Target, a response regulator receiver domain protein (CheY) from Rhodospirillum rubrum: MTDTVNDQQSDLVLIVGENPITREVLSRWLSADGWMVIATDSGPKALTQAAERRPGVMLVDLDQPEAEGDETFARLRQIPAYAPRLLALLSHAPPARRQALRQVGVLGVFVKPIDLKSVSAFLGAPDGQESCR

Starting binder, a 70-residue minibinder: HNVEANIKQLRRMIRWFKKNGPDDPEAKDILKLLRQLLKKYRKLAKNGDGFEDRRERRRRRRRRRRERDD

Structure prediction before any mutation:
């Protein structure tokens, strides 16, 4: 049985967001947990990195603009044989917004100021990625 | 200016980490990073104002010299 996620880098996180503080803080935190981390400030660059590096996790900051975030998630799903764990970061996440994000495949929604321990707990350890296989 | 927004965000995050990140070494490292970032962005806000002021003073001096040469 060929698992479509076997060629993803399960210990690599791509952080996407225009806010340099969010990128630097999450990069430092997740690197200290043992994750490999790359970061970019644009959706188009994120799609290029996703296609080239196939990170197993993507953290996308959706504060501005919301429509570009939705488009980025839709285009990620068009990458062949690629199924990263998608997390979203927002300043406000009312229930309707959370439901809409779940419908496009976002597995976790985190409200700013980010509780970094909650992000780590959600992700688990990098080498503890599921992994039966 | 995105710099002022970054300073406000950093102050909120530092307050949050002081309250919620007490004994974890990783949380202490993040608090240190946040303070370093706050210092960086406060310098950028000050240098941007000072840089423009020095550049504008040089332009004013050059204009005054040319007028006196008339």
């Amino acid at each position: 049985m060929t698992d479509t996620v076997n060629d993803q880098q399960s210990d690599l996180v791509l952080i996407v967001g225009e806010n340099p503080i969010t990128r630097e803080v999450l990069s430092r935190w997740l690197s200290a947990d043992g994750w490999m981390v790359i970061a970019t400030d644009s959706g188009p660059k994120a799609l290029t990195q996703a296609a080239e590096r196939r990170p197993g996790v993507m953290l996308v900051d959706l504060d501005q603009p919301e429509a570009e975030g939705d488009e980025t998630f839709a285009r990620l799903r068009q990458i062949p044989a690629y199924a990263p764990r998608l997390l979203a970061l927002l300043s406000h996440a009312p229930p309707a917004r959370r439901q809409a994000l779940r419908q496009v495949g976002v597995l976790g929604v985190f409200v700013k100021p980010i509780d970094l321990k909650s992000v780590s707990a959600f992700l688990g350890a990098p080498d503890g990625q599921e992994s039966c296989r | 200016h995105n710099v002022e927004a970054n300073i406000k965000q950093l102050r909120r995050m530092i307050r949050w980490f002081k309250k919620n990140g007490p004994d974890d070494p990783e949380a202490k490292d993040i608090l240190k990073l946040l303070r370093q970032l706050l210092k960086k962005y406060r310098k950028l806000a000050k240098n941007g104002d000072g840089f423009e002021d020095r550049r504008e003073r040089r332009r004013r001096r050059r204009r005054r010299r040319r007028e006196r040469d008339d």

The site runs along a target helix from Pro20 to Asp33, taking in Ile21, Val25 and Trp29. It also includes the target's loop residues Asn19, Pro113 and Ile114, and the helical Leu116 and Lys117. The binder meets it with its first two helices and the loop between them. All structures and binding effects here are computed, not measured. Each step mutates the working design, the best binder so far.

Step 1 is Leu10Ala+Leu37Ile. In the binder's first helix, Leu10 rests on target Ile21; in the second, Leu37 grazes target Glu24 and Val25. The pair weakens predicted binding, and no reliable pose emerges. Less cover for Ile21 is a plausible cause, though either mutation could be responsible.

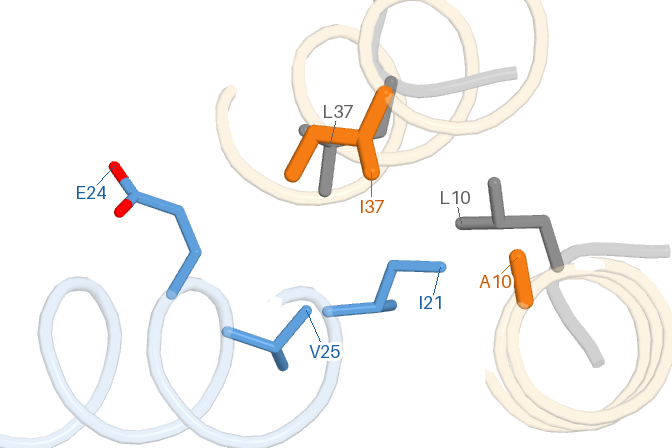
Leu10Ala+Leu37Ile near target Ile21, Glu24 and Val25, with old side chains gray, new ones orange and target residues blue. These views use one predicted model apiece and draw its polar contacts as dashes; the text follows the consensus of the predictions, so the two can differ.

Step 2, Leu33Arg+Leu37Glu, changes Leu37 along with Leu33, which lies against target Glu24, Val25 and Arg28. The computed result is a loss relative to the working design, with the binder's placement uncertain. Two charges may be poor substitutes for leucines beside the nonpolar Val25.

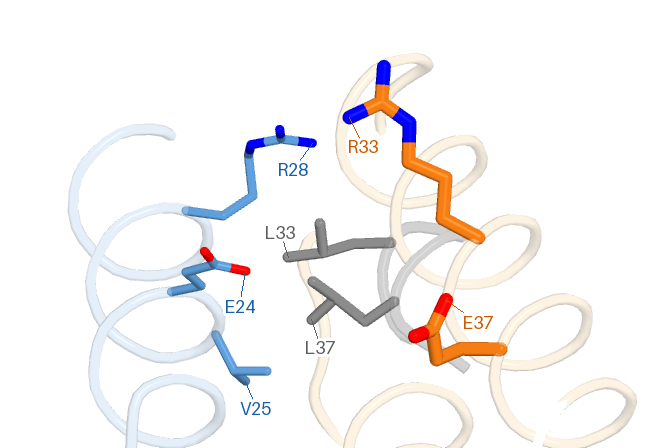
Leu33Arg+Leu37Glu laid onto the earlier pose, with target Glu24, Val25 and Arg28.

Step 3 is Asn6Arg+Gln9His in the first helix. Both original residues touch target Ile21, and Gln9 hydrogen-bonds to target Asn19. For modelled binding, the pair is harmful. Without a dependable pose, disruption of that hydrogen bond is only a guess.

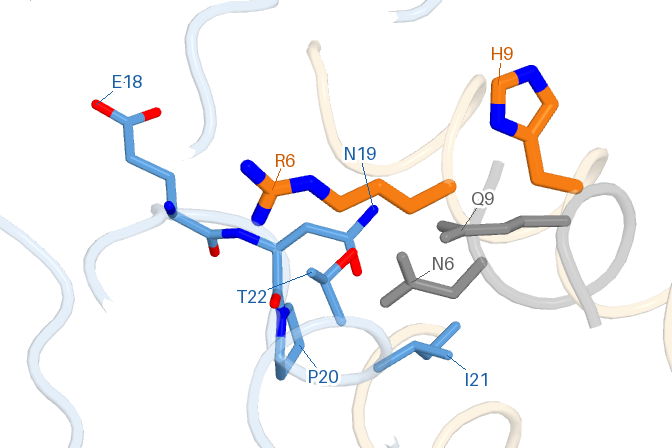
Asn6Arg+Gln9His laid onto the earlier pose, with target residues Glu18 through Thr22.

Step 4, Leu10Gln+Glu26Leu, alters the leucine on target Ile21 and a second-helix glutamate that touches target Trp29 and Ala32, near the like charge of target Asp33. The prediction is that it probably impairs binding, and no clear pose forms. Polar glutamine may suit Ile21 badly, but this step cannot separate the mutations.

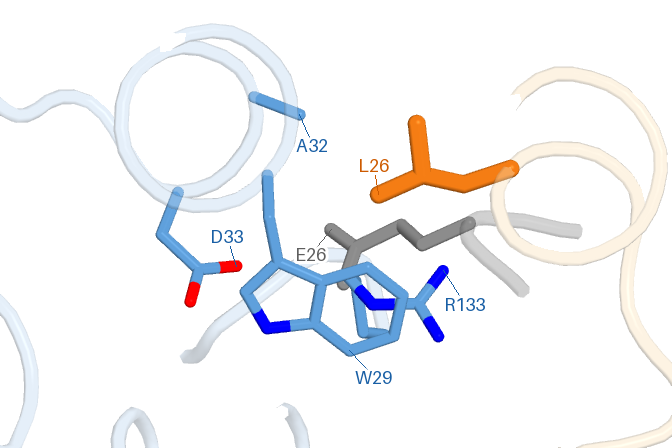
Glu26Leu with target Trp29, Ala32 and Asp33.

Step 5, Glu26His+Leu33Ala, replaces that glutamate and the leucine over target Val25. The model suggests that affinity stays about where it was. The binder sits differently, however, with His26 brushing target Asp63 and Ser91, and Ala33 brushing target Val25 and Leu116. The tie therefore says little about either residue in the original pose.

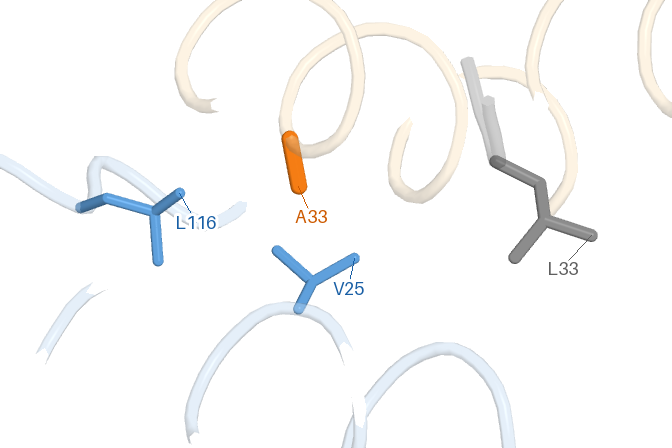
Leu33Ala with target Val25 and Leu116, the old binder laid onto the new pose.

Step 6 is Leu33Trp alone, again at the contact with target Glu24, Val25 and Arg28. It leaves predicted binding essentially as is. Trp33 keeps Glu24 and Arg28 but loses Val25, while binder Met13 and Leu37 reach target Ile21. Binder Asp24 loses its salt bridge to target Lys117, and Glu26 leaves target Trp29 and Asp33. Gains and losses seem to cancel.

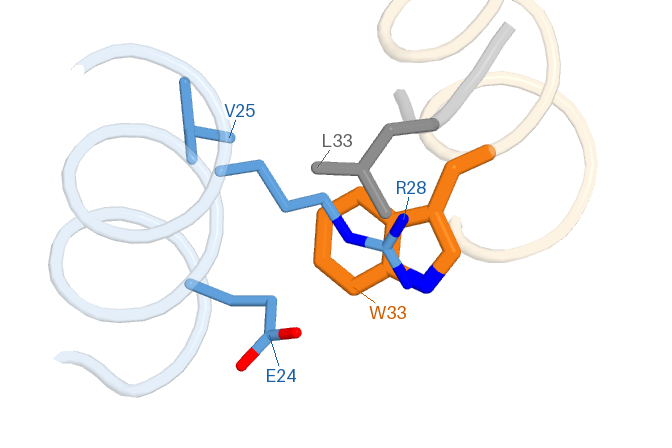
Leu33Trp with target Glu24, Val25 and Arg28.

Step 7, Glu26Leu alone, removes the negative charge beside target Trp29, Ala32 and Asp33. The computed result is rough parity with the working design. Leu26 keeps the Trp29 and Ala32 contacts, and binder Pro22 meets target Lys117. Relieving the repulsion apparently achieves little, and Leu10Gln becomes the likely culprit in step 4.

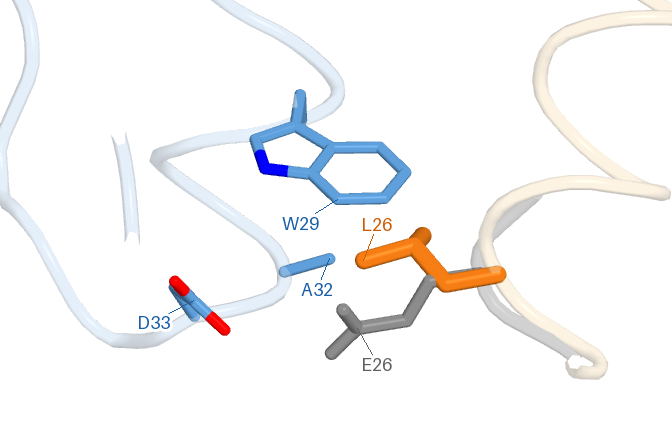
Glu26Leu with target Trp29, Ala32 and Asp33.

Step 8, Leu33Gln, puts an amide in place of the leucine on target Glu24, Val25 and Arg28. For predicted binding it is harmful, and the pose becomes unreliable. Since tryptophan is tolerated, the position seems to need nonpolar surface more than a precise shape.

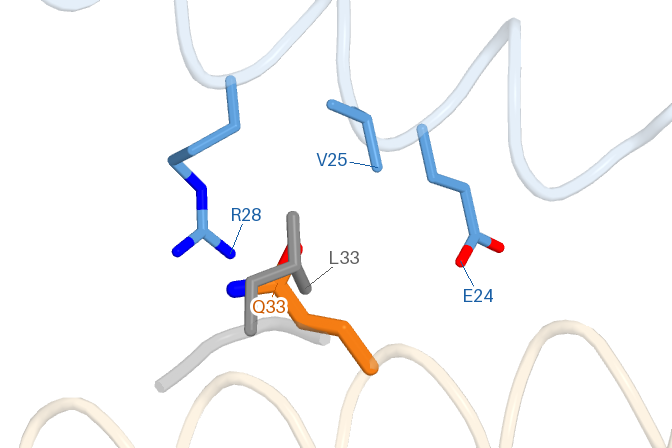
Leu33Gln laid onto the earlier pose, with target Glu24, Val25 and Arg28.

Step 9 is Leu10Thr+Met13Glu, at first-helix residues covering target Ile21 and Val25 respectively. By the prediction, it probably impairs binding, and no trustworthy placement is found. Both mutations bring polar groups to a hydrophobic patch, so either might be costly. The starting binder remains the working design.

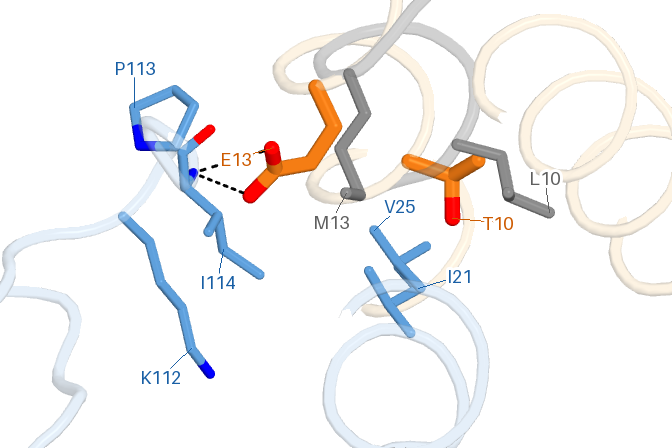
Leu10Thr+Met13Glu with target Ile21, Val25 and Lys112 through Ile114.

Step 10 is Trp16Tyr+Ile30Phe. Trp16, in the first helix, leans on target Pro113 and Asp115; Ile30, in the second, nestles among target Val25, Arg28, Trp29 and Leu116. The model suggests lower affinity than before and gives no firm pose. Phenylalanine may crowd that enclosed spot, or tyrosine may cover Pro113 less well.

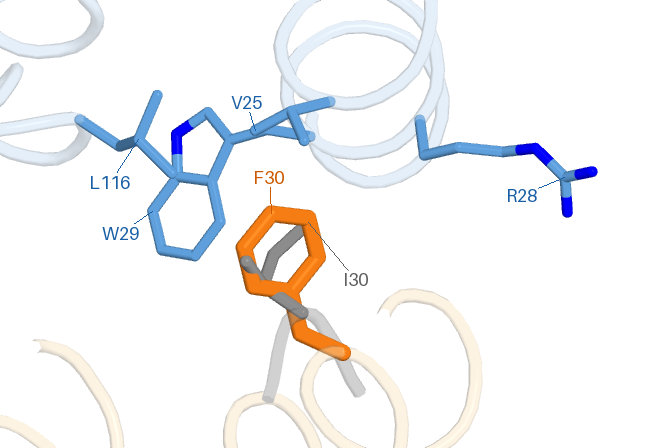
Ile30Phe with target Val25, Arg28, Trp29 and Leu116.

Step 11, Glu26Lys, reverses the charge of the residue touching target Trp29 and Ala32 near target Asp33. It strengthens predicted binding and gives the new working design. Lys26 retains both contacts and forms a salt bridge with Asp33, although binder Asp24 loses its bridge to target Lys117. As leucine here changed little, the benefit likely comes from adding attraction.

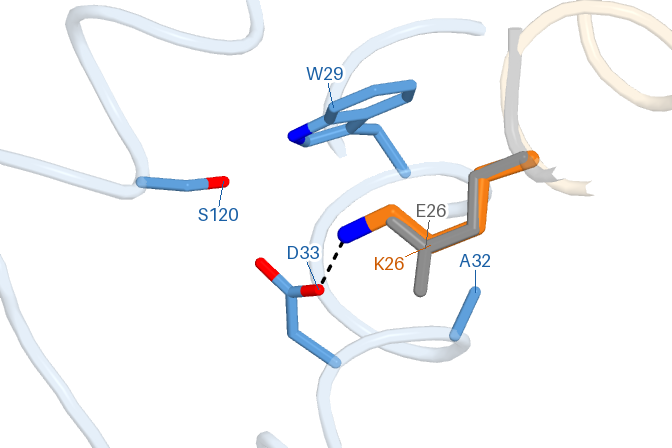
Glu26Lys with target Trp29, Ala32 and Asp33.

Step 12 is His1Ser+Phe17Tyr. His1, at the binder's tip, has no lasting target contact, while Phe17 in the first helix rests on target Leu116. The computed result is a gain, and both mutations are carried forward. Tyr17 stays on Leu116 and hydrogen-bonds to the backbone of target Ile114. Ser1 makes no steady contact, so the added hydroxyl on the ring is the likelier cause, though it is not tested alone.

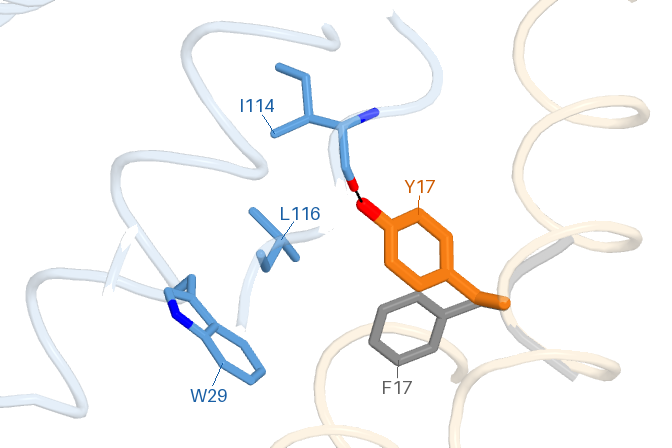
Phe17Tyr with target Trp29, Ile114 and Leu116.

Step 13 is Met13Leu+Ala27Leu. Met13 by now touches target Ile21 and Val25, and Ala27 in the second helix just reaches target Trp29. For modelled binding the pair is beneficial, and it joins the working design. Leu13 shifts to target Pro113, while Leu27 still only skims Trp29. In the binder's loop, Pro22 and Asp24 settle against Trp29, and Asp23 makes a backbone hydrogen bond to target Lys117. Binder Trp16 lets go of target Asp115, and binder Asp29 loses a salt bridge to target Arg28. Better seating of the loop may explain the gain, but neither mutation can be credited alone.

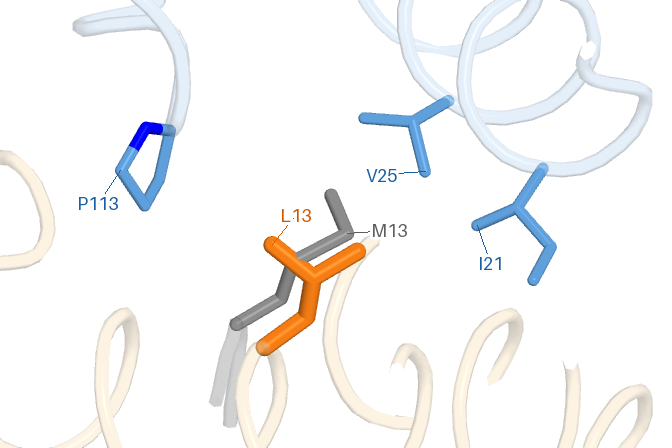
Met13Leu with target Ile21, Val25 and Pro113.

Step 14, Arg66Glu, reverses a charge in the third helix, at a position with no stable target contact. It probably makes no difference to predicted binding and is not kept. Glu66 is also clear of the target, which would explain the indifference.

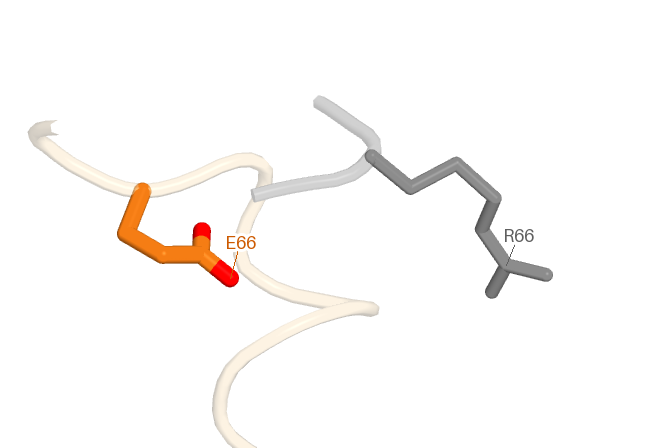
Arg66Glu, the old binder laid onto the new pose, with no target residue close enough to draw.

Step 15 is Tyr17Trp+Pro22Ala. Tyr17 bonds to the target's Ile114 backbone and touches its Leu116, while Pro22 lies against target Trp29 and Lys117. The model suggests that affinity ends up far lower than before. Trp17 keeps Leu116 without the hydrogen bond, and Ala22 loses hold of the target. Binder Asp23 loses its bond to Lys117, and Asp24 trades Trp29 for a salt bridge to Lys117. Binder Leu27 now presses on both residues, evidently without compensating. The missing hydroxyl and a looser loop may both contribute.

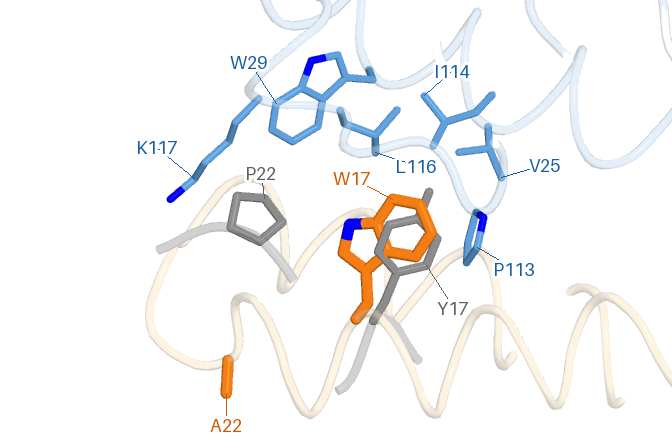
Tyr17Trp+Pro22Ala with target Trp29, Ile114, Leu116 and Lys117.

Step 16 is Leu34Ala+Leu37Ile, in the second helix, where Leu34 contacts target Val25 and Leu37 contacts target Glu24. The pair greatly weakens predicted binding. Ala34 falls short of the target, while Ile37 keeps Glu24 and, like binder Tyr41, meets target Pro20. Binder Trp16 regains target Asp115 and Tyr17 bonds to the target's Leu116 backbone, but the contacts that Leu13, Pro22 and Asp23 gained in step 13 disappear. Uncovering Val25 may unsettle the interface, though Leu37Ile, also present in step 1, could share the blame.

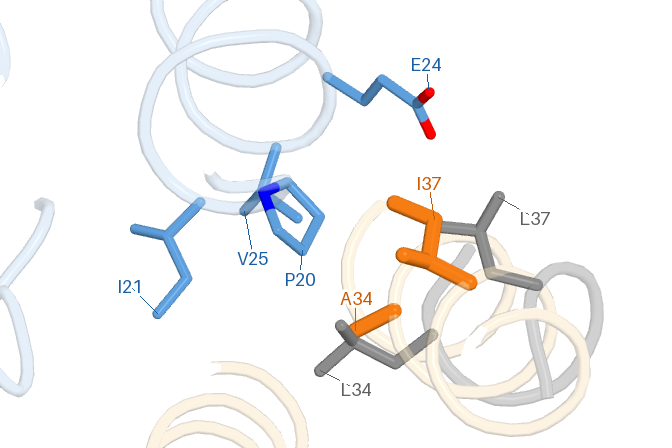
Leu34Ala+Leu37Ile with target Pro20, Ile21, Glu24 and Val25.

The best design comes from step 13 and carries His1Ser+Met13Leu+Phe17Tyr+Glu26Lys+Ala27Leu. Its interface is modelled with confidence, and its predicted binding is far better than that of the start.

Final binder: SNVEANIKQLRRLIRWYKKNGPDDPKLKDILKLLRQLLKKYRKLAKNGDGFEDRRERRRRRRRRRRERDD

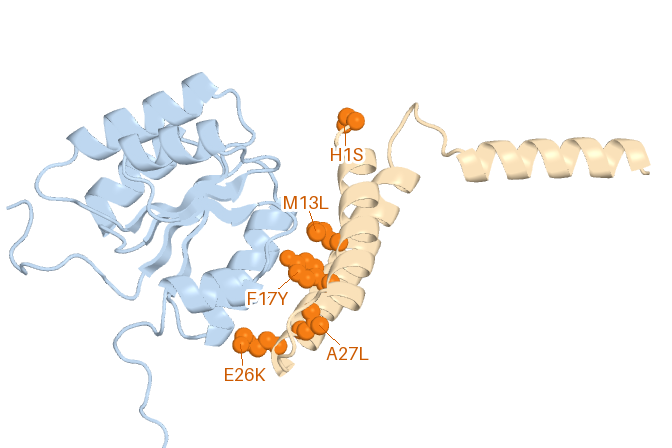
The final complex, target pale blue and binder pale orange, with side chains that differ from the start as orange spheres.

The predictions favor a nonpolar core on the binder: Leu10 on target Ile21, Leu13 and Trp16 on target Pro113, and Ile30, Leu33 and Leu34 around target Val25, with Leu37 beside target Glu24. Around that core they favor specific polar partners: Lys26 for target Asp33, Tyr17 for the target's Ile114 backbone, and Gln9 for target Asn19. The binder's Pro22 to Asp24 loop does best seated against target Trp29 and Lys117.

They argue against polar or charged side chains in the core, smaller ones at binder positions 10 and 34, and giving up Tyr17 and Pro22 together. Extra bulk brings no gain at position 33 and is suspect at 30. Most of these cautions rest on paired mutations; the cleanest evidence supports keeping binder position 33 nonpolar and placing a positive charge at 26.